The target is bacterioferritin, a bacterial iron-storage protein. The site is a mostly helical surface where nonpolar side chains lie among charged ones.

Target sequence: MNQKVIDLLNEARARELGAISQYMTQHYELEDTQFGKLAERLKAIGVEEMRHAEALAERILFLGGLPVTKPSGETKRKEEIPALLRTDIGLEQEAVAMYNRSAGICAQEGDNVSRNLFEKLAKEEEEHLDEFENTADHVDKLGAAYLATLTG

The starting design is an 89-residue minibinder that meets this surface with its first two helices and the loop after helix 2.

Starting sequence: MKAAKFIKEVMDDFKAGDKANIIADFIIILQIFVDNPALSKKEKLEALDVVLQELKEKKPKTDDPKVLAKRKEAVKTAKKLKKEAKKLN

Predicted complex (target, then binder):
């Protein structure tokens, strides 16, 4: 049983549970506004984070650990679109950094299966990050005209 | 109704009634759901009723004791969360 790797997987799992909470909150708050298309993207990304949390739990159990049940971080509420996107960019940047670092540690511990899991997850979080960064850049440069394309 | 639709989509996507580890994670997601302050009391109760209906009426595709035990645990958790949600304003 490699407790160092289990601890890394559980740190990631707690972050995934926090991301689920954040993106679900944003989805529900935007569904009550005119921005239904953005709300649908946040829901889809939230569902992807649920799959990440499950994959991490499966690996933790295989290694003989116990998957954590509580999210890390605190869910932010009622943010305007620019601040909402900055929150999401920050969450994804943190995930990419954490998962790349964790992949390196897993390699040092001789656990290539966990390394490969972190590498796969890092790639998926980079895709989320790219989407949020592009959305934020368009909001910044195009303002109200671009916000209209996010309505549903 | 939108929260109930969302949780139903999660259940369908994850096949929450069919594998013990997926059911265990669904229980955790359900707890996060009820703790979510963006949902009203009514939305929480409607979603929990959908969860209970799907778990009780949808036949398990397996007789694996671990799956059956986790389905019972999920029903118990959803009922507990429903009682808690009824206490909200």

All structures and effects below are predictions from a structural model, plausible but untested by experiment. Each mutant is compared with the baseline, the best design so far. Substitutions are always in the binder, and target residues are labelled as such.

The first mutant combines E9→L in helix 1 with I29→W in helix 2. E9 forms a salt bridge with target K43, and I29 rests against target M50. The result is a predicted loss, with no reliable binding pose. Leucine cannot keep the salt bridge and tryptophan may crowd the interface, so either could be responsible.

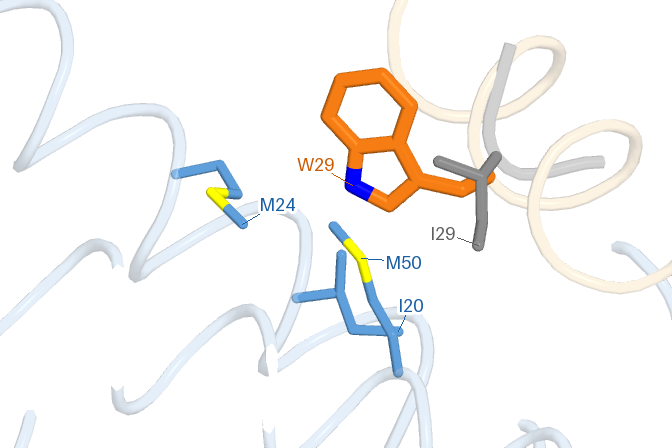
I29→W beside target I20, M24 and M50, with the old side chain gray, the new one orange and target residues blue. Dashes in these pictures mark polar contacts in a single prediction; the text follows the consensus of the predictions, so the two can differ.

Next, F14→L and F33→Y alter two aromatic contacts: F14 in helix 1 lies against target M50 and R51, and F33 in helix 2 against target M24. A loss is predicted. The binder cannot be placed with confidence, so no contacts show whether the smaller leucine or the added hydroxyl matters more.

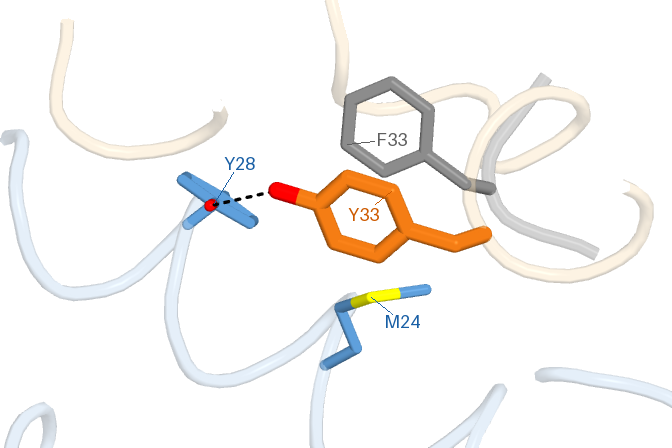
F33→Y with target M24 and Y28.

F6→W enlarges a helix 1 residue nestled among target M24, Y28, K43 and M50. This gives a predicted loss and an uncertain pose. The larger indole ring probably fits poorly between these neighbours.

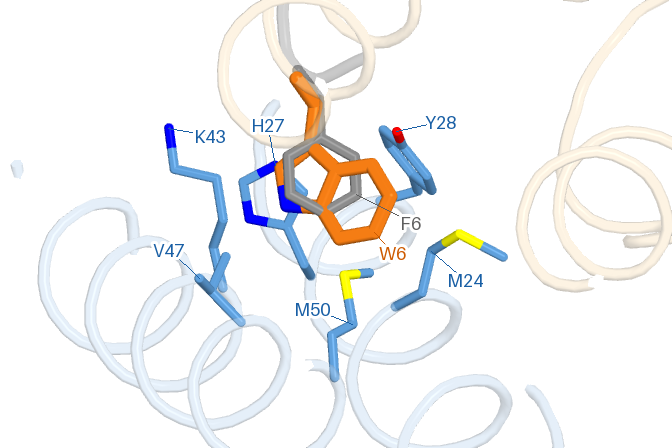
F6→W among target M24, Y28, K43 and M50.

N21→V and I22→G change adjacent residues early in helix 2, where N21 hydrogen-bonds to target E58 and I22 contacts target E54. The predicted gain is large, and both enter the baseline. V21 sits against target A57, E58 and L61, while G22 only grazes target E54. Valine may suit this partly nonpolar patch, and glycine may let the helix approach more closely, but their contributions cannot be separated.

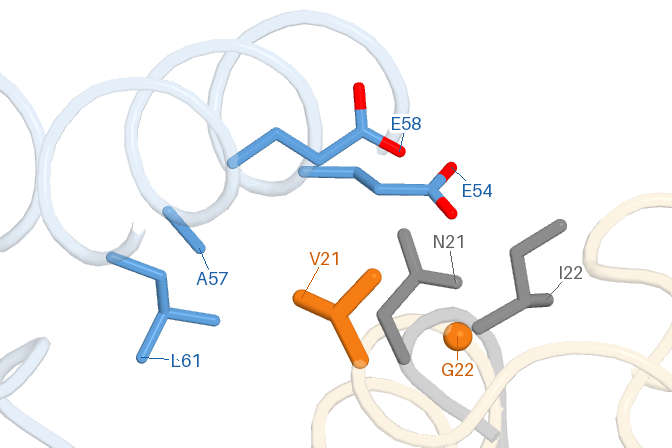
N21→V and I22→G facing target E54, A57, E58 and L61.

D25→P comes with P37→D. In helix 2, D25 forms a salt bridge with target R13 and a hydrogen bond to the backbone of target E54; in the loop, P37 leans on target R77. Together they bring a large predicted loss, and no dependable pose emerges. Proline removes the polar side chain and may distort the helix, though the loop substitution could also contribute.

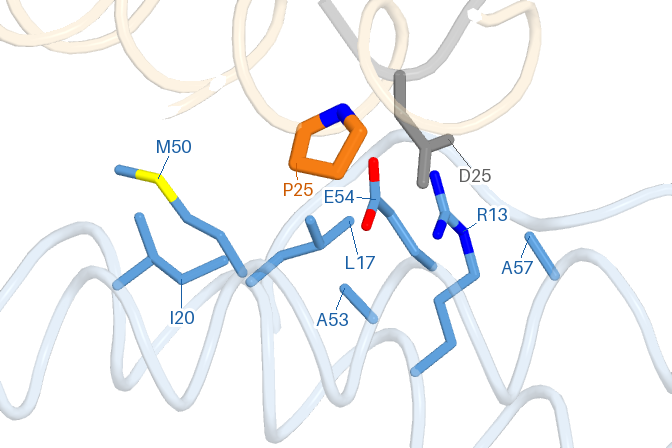
D25→P near target R13, M50, A53 and E54.

F14→N replaces a ring that now contacts target M50 and E54. The prediction is essentially unchanged, so the baseline stays. N14 only brushes those residues, suggesting that the ring's packing brings little net benefit.

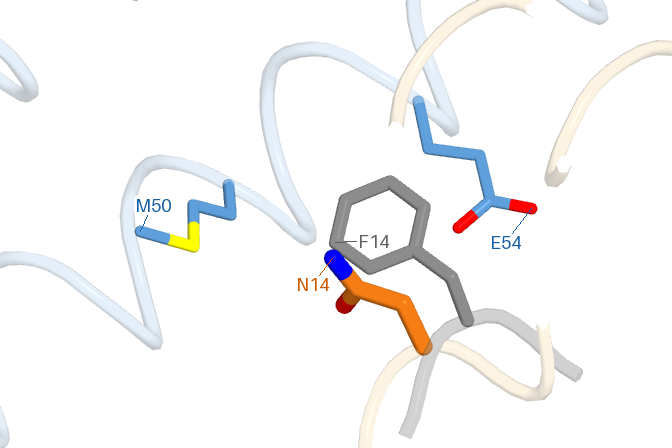
F14→N with target M50 and E54.

In helix 1, F6→V is paired with K15→F. F6 currently touches target M24, K43 and V47, whereas K15 has no lasting target contact. A predicted gain follows, and both are kept. V6 retains the contact with target K43, F15 finds no steady partner, and binder A38 gains a contact with target E29. A smaller residue at position 6 may ease the fit, consistent with the tryptophan result, although an effect of F15 cannot be excluded.

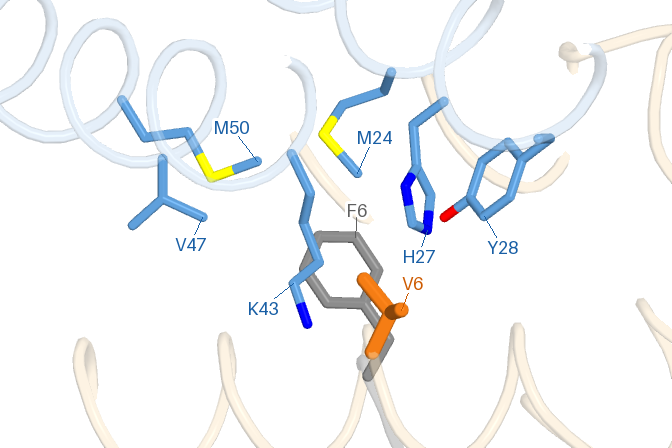
F6→V among target M24, Y28, K43 and V47.

E9→K and D13→A remove two acidic side chains from helix 1. E9 pairs with target K43, and D13 lightly touches target V47 and R51. This mutant shows a large predicted loss. Neither new residue holds a target contact, though binder K2 gains a salt bridge with target D32. The likely cost is poorer charge complementarity opposite target K43 and R51.

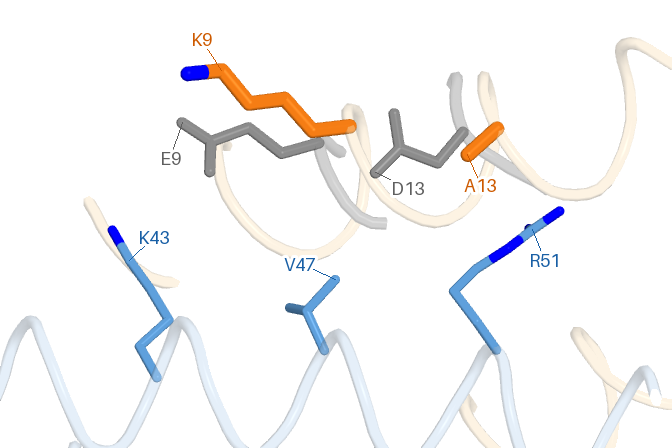
E9→K and D13→A opposite target K43, V47 and R51.

L39→M changes a loop residue that rests on target Y28. The outcome is a large predicted loss. M39 still touches that tyrosine; elsewhere, binder A3 gains contact with it, binder F33 gains target M24 and M50, and binder A38 loses target E29. These shifts do not readily explain so large an effect.

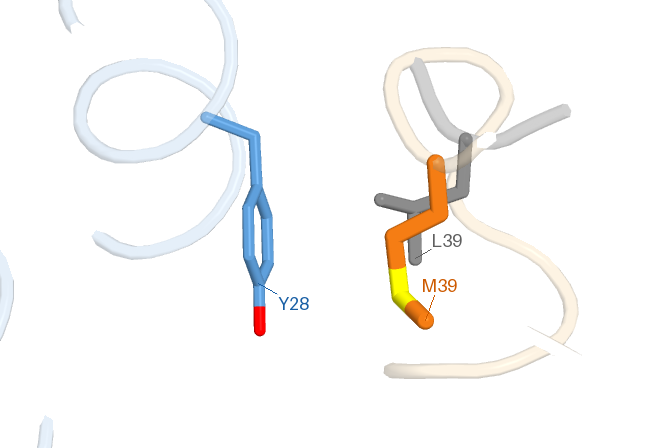
L39→M beside target Y28.

I29→E and I32→K introduce charges into helix 2, where I29 contacts target M50 and I32 contacts target L17 and S21. The predicted loss is large, with no convincing pose. Burying charges against this mostly nonpolar surface probably strips them of water without adequate compensation.

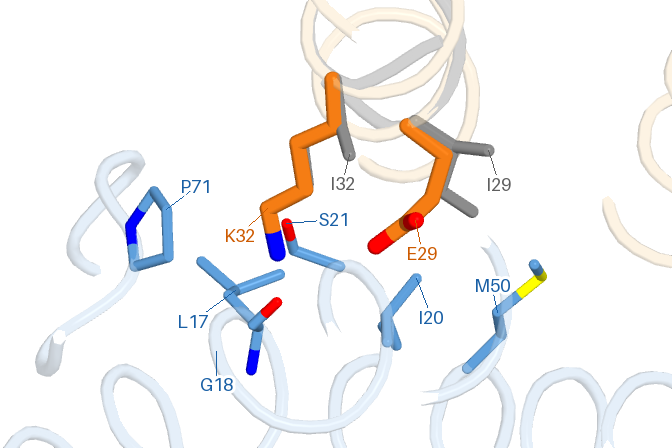
I29→E and I32→K, laid onto the baseline's pose, near target L17, S21 and M50.

F14→Q exchanges the ring against target M50 and E54 for a flexible amide. It yields a predicted gain and joins the baseline. Q14 makes only glancing contact with both, while binder V21 gains contact with target E54. Glutamine may suit this partly charged edge, but asparagine made similar contacts without a gain on an earlier baseline, so the explanation is incomplete.

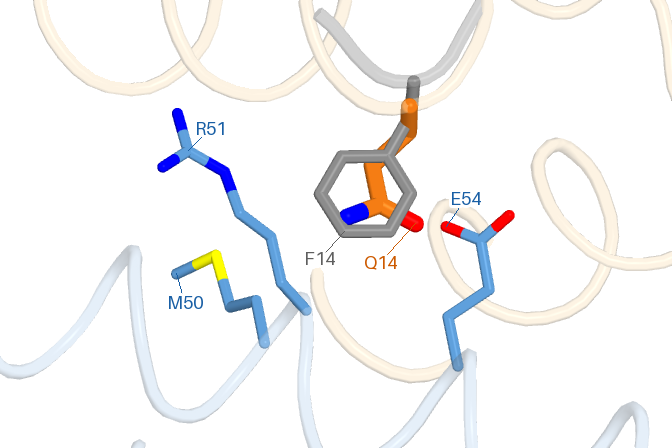
F14→Q with target M50, R51 and E54.

D25→Y replaces the aspartate linked to target R13 and the backbone of target E54. A large loss is predicted, and the binder's placement becomes uncertain. Tyrosine is probably too bulky to reproduce these close polar contacts.

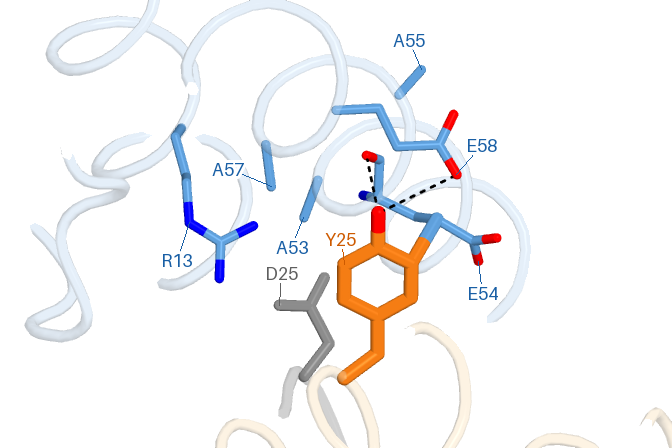
D25→Y near target R13, A53, E54 and A57.

I28→L and I29→L shift the side-chain branching at two helix 2 positions. I28 touches target L17 and T69, and I29 touches target M50. Neither gain nor loss is predicted, and the isoleucines stay. The leucines preserve those contacts and L29 adds target I20, but binder D25 loses its hydrogen bond to the target backbone and binder I32 loses target S21. Nonpolar character seems to matter more here than exact shape.

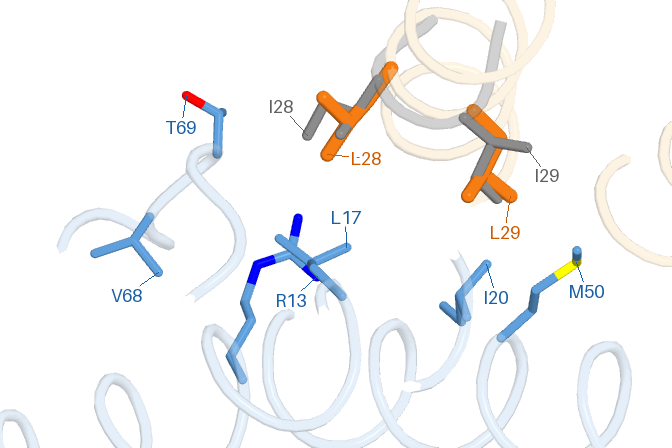
I28→L and I29→L against target L17, I20, M50 and T69.

In the loop, A38→K and L39→S replace residues that contact target E29 and Y28, respectively. The pair produces a large predicted loss and no trustworthy pose. Serine offers the tyrosine little nonpolar surface, and lysine may not fit where alanine did, despite the nearby negative charge.

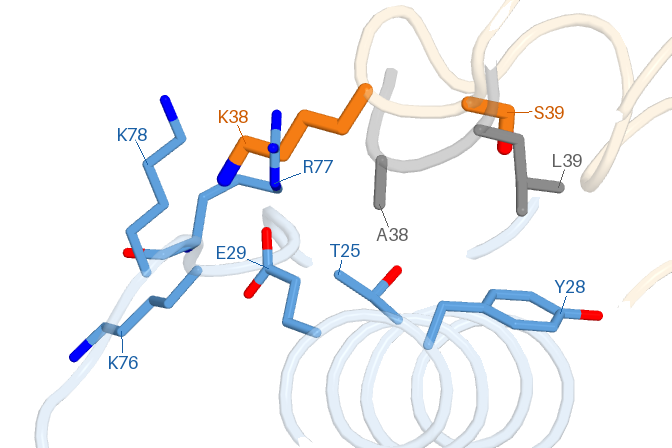
A38→K and L39→S, laid onto the baseline's pose, near target T25, Y28, E29 and R77.

D25→N removes the charge from the residue that salt-bridges target R13 and hydrogen-bonds to the backbone of target E54. This is a predicted gain, and it is carried forward. N25 hydrogen-bonds to target R13 and the backbone of target M50, and fits against target A53 and E54. Binder V21 and I32 also pick up target A57 and L17, respectively. A neutral amide of similar size is probably easier to bury, and it can both donate and accept hydrogen bonds.

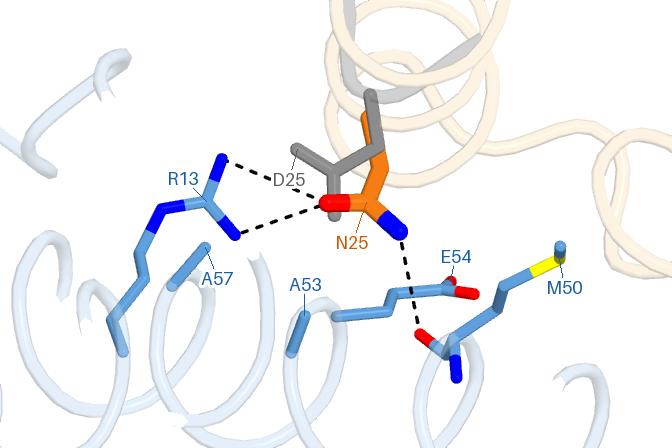
D25→N among target R13, M50, A53 and E54.

Q53→E alters a helix 3 residue with no stable target contact. The prediction hardly moves, and the baseline is retained. Binder E53 also lacks a partner, as expected away from the interface.

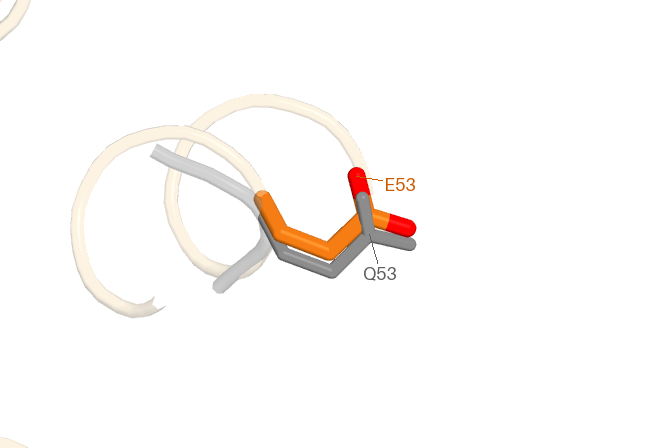
Q53→E, with no target residue close enough to be drawn.

Q14→Y is combined with N25→R. Q14 skims target M50, R51 and E54, while N25 hydrogen-bonds to target R13 and M50 and touches target A53 and E54. A large predicted loss results, leaving no well-defined pose. Arginine may be too long for this space and repelled by target R13, although the tyrosine's share is unknown.

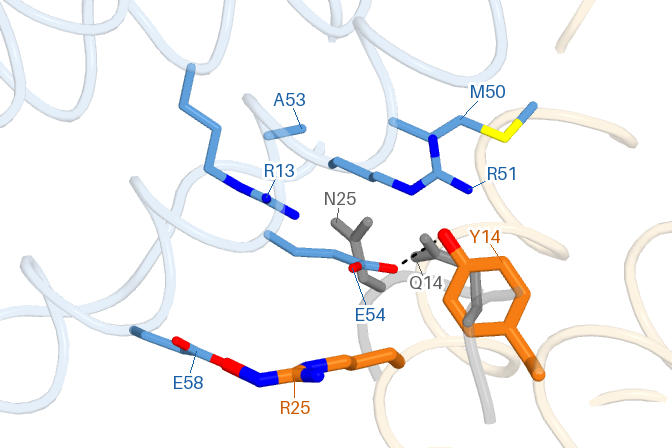
Q14→Y and N25→R near target R13, M50, R51 and E54.

P37→E changes the loop proline resting against target R77. No appreciable change is predicted, so proline stays. E37 forms a salt bridge with that arginine, but competition from water or added loop flexibility may offset the benefit.

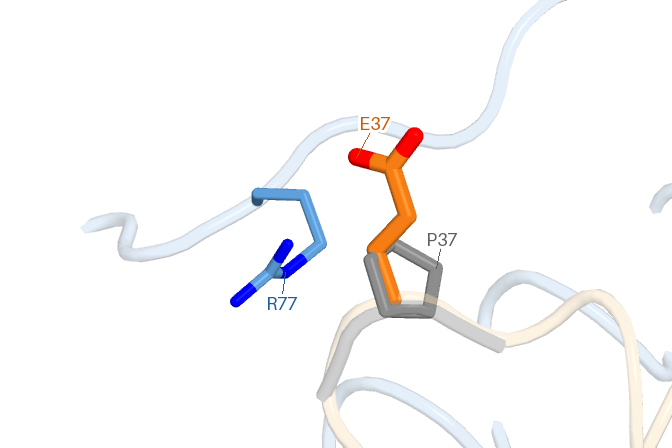
P37→E beside target R77.

The best design overall carries F6→V, F14→Q, K15→F, N21→V, I22→G and D25→N. It shows a large predicted gain over the start, and its interface is modelled with confidence.

Final sequence: MKAAKVIKEVMDDQFAGDKAVGIANFIIILQIFVDNPALSKKEKLEALDVVLQELKEKKPKTDDPKVLAKRKEAVKTAKKLKKEAKKLN

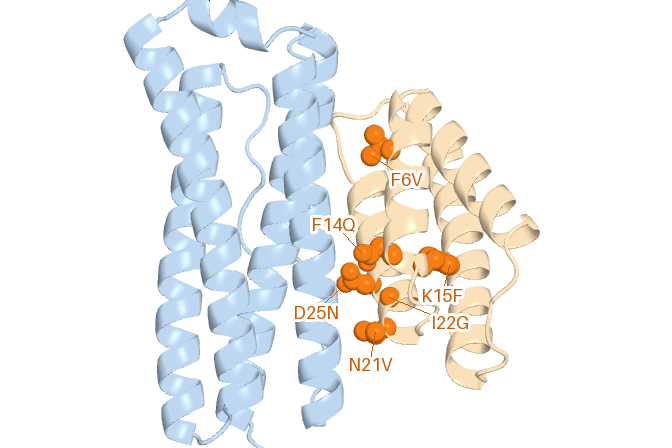
The final complex, with the target pale blue, the binder pale orange and side chains that differ from the start as orange spheres.

Against this target, the predictions favor a nonpolar face on helix 2: V21 against target A57 and L61, and medium aliphatic residues at 28, 29 and 32 against target L17 and M50. Within that face, position 25 is best served by a compact, neutral hydrogen-bonding residue that reaches target R13 and the target backbone. Glycine at 22 is favored in combination with V21.

On helix 1, they favor a modest side chain at 6, V10 against target M50, glutamine at 14, and acidic residues at 9 and 13 opposite target K43 and R51. In the loop, they favor A38 against target E29 and L39 against target Y28, while position 37 accepts proline or glutamate. They argue against tryptophan at 6, tyrosine at 25 and methionine at 39. On the evidence of paired substitutions, they also disfavor proline or arginine at 25, charges at 29 and 32, and removing the acids at 9 and 13.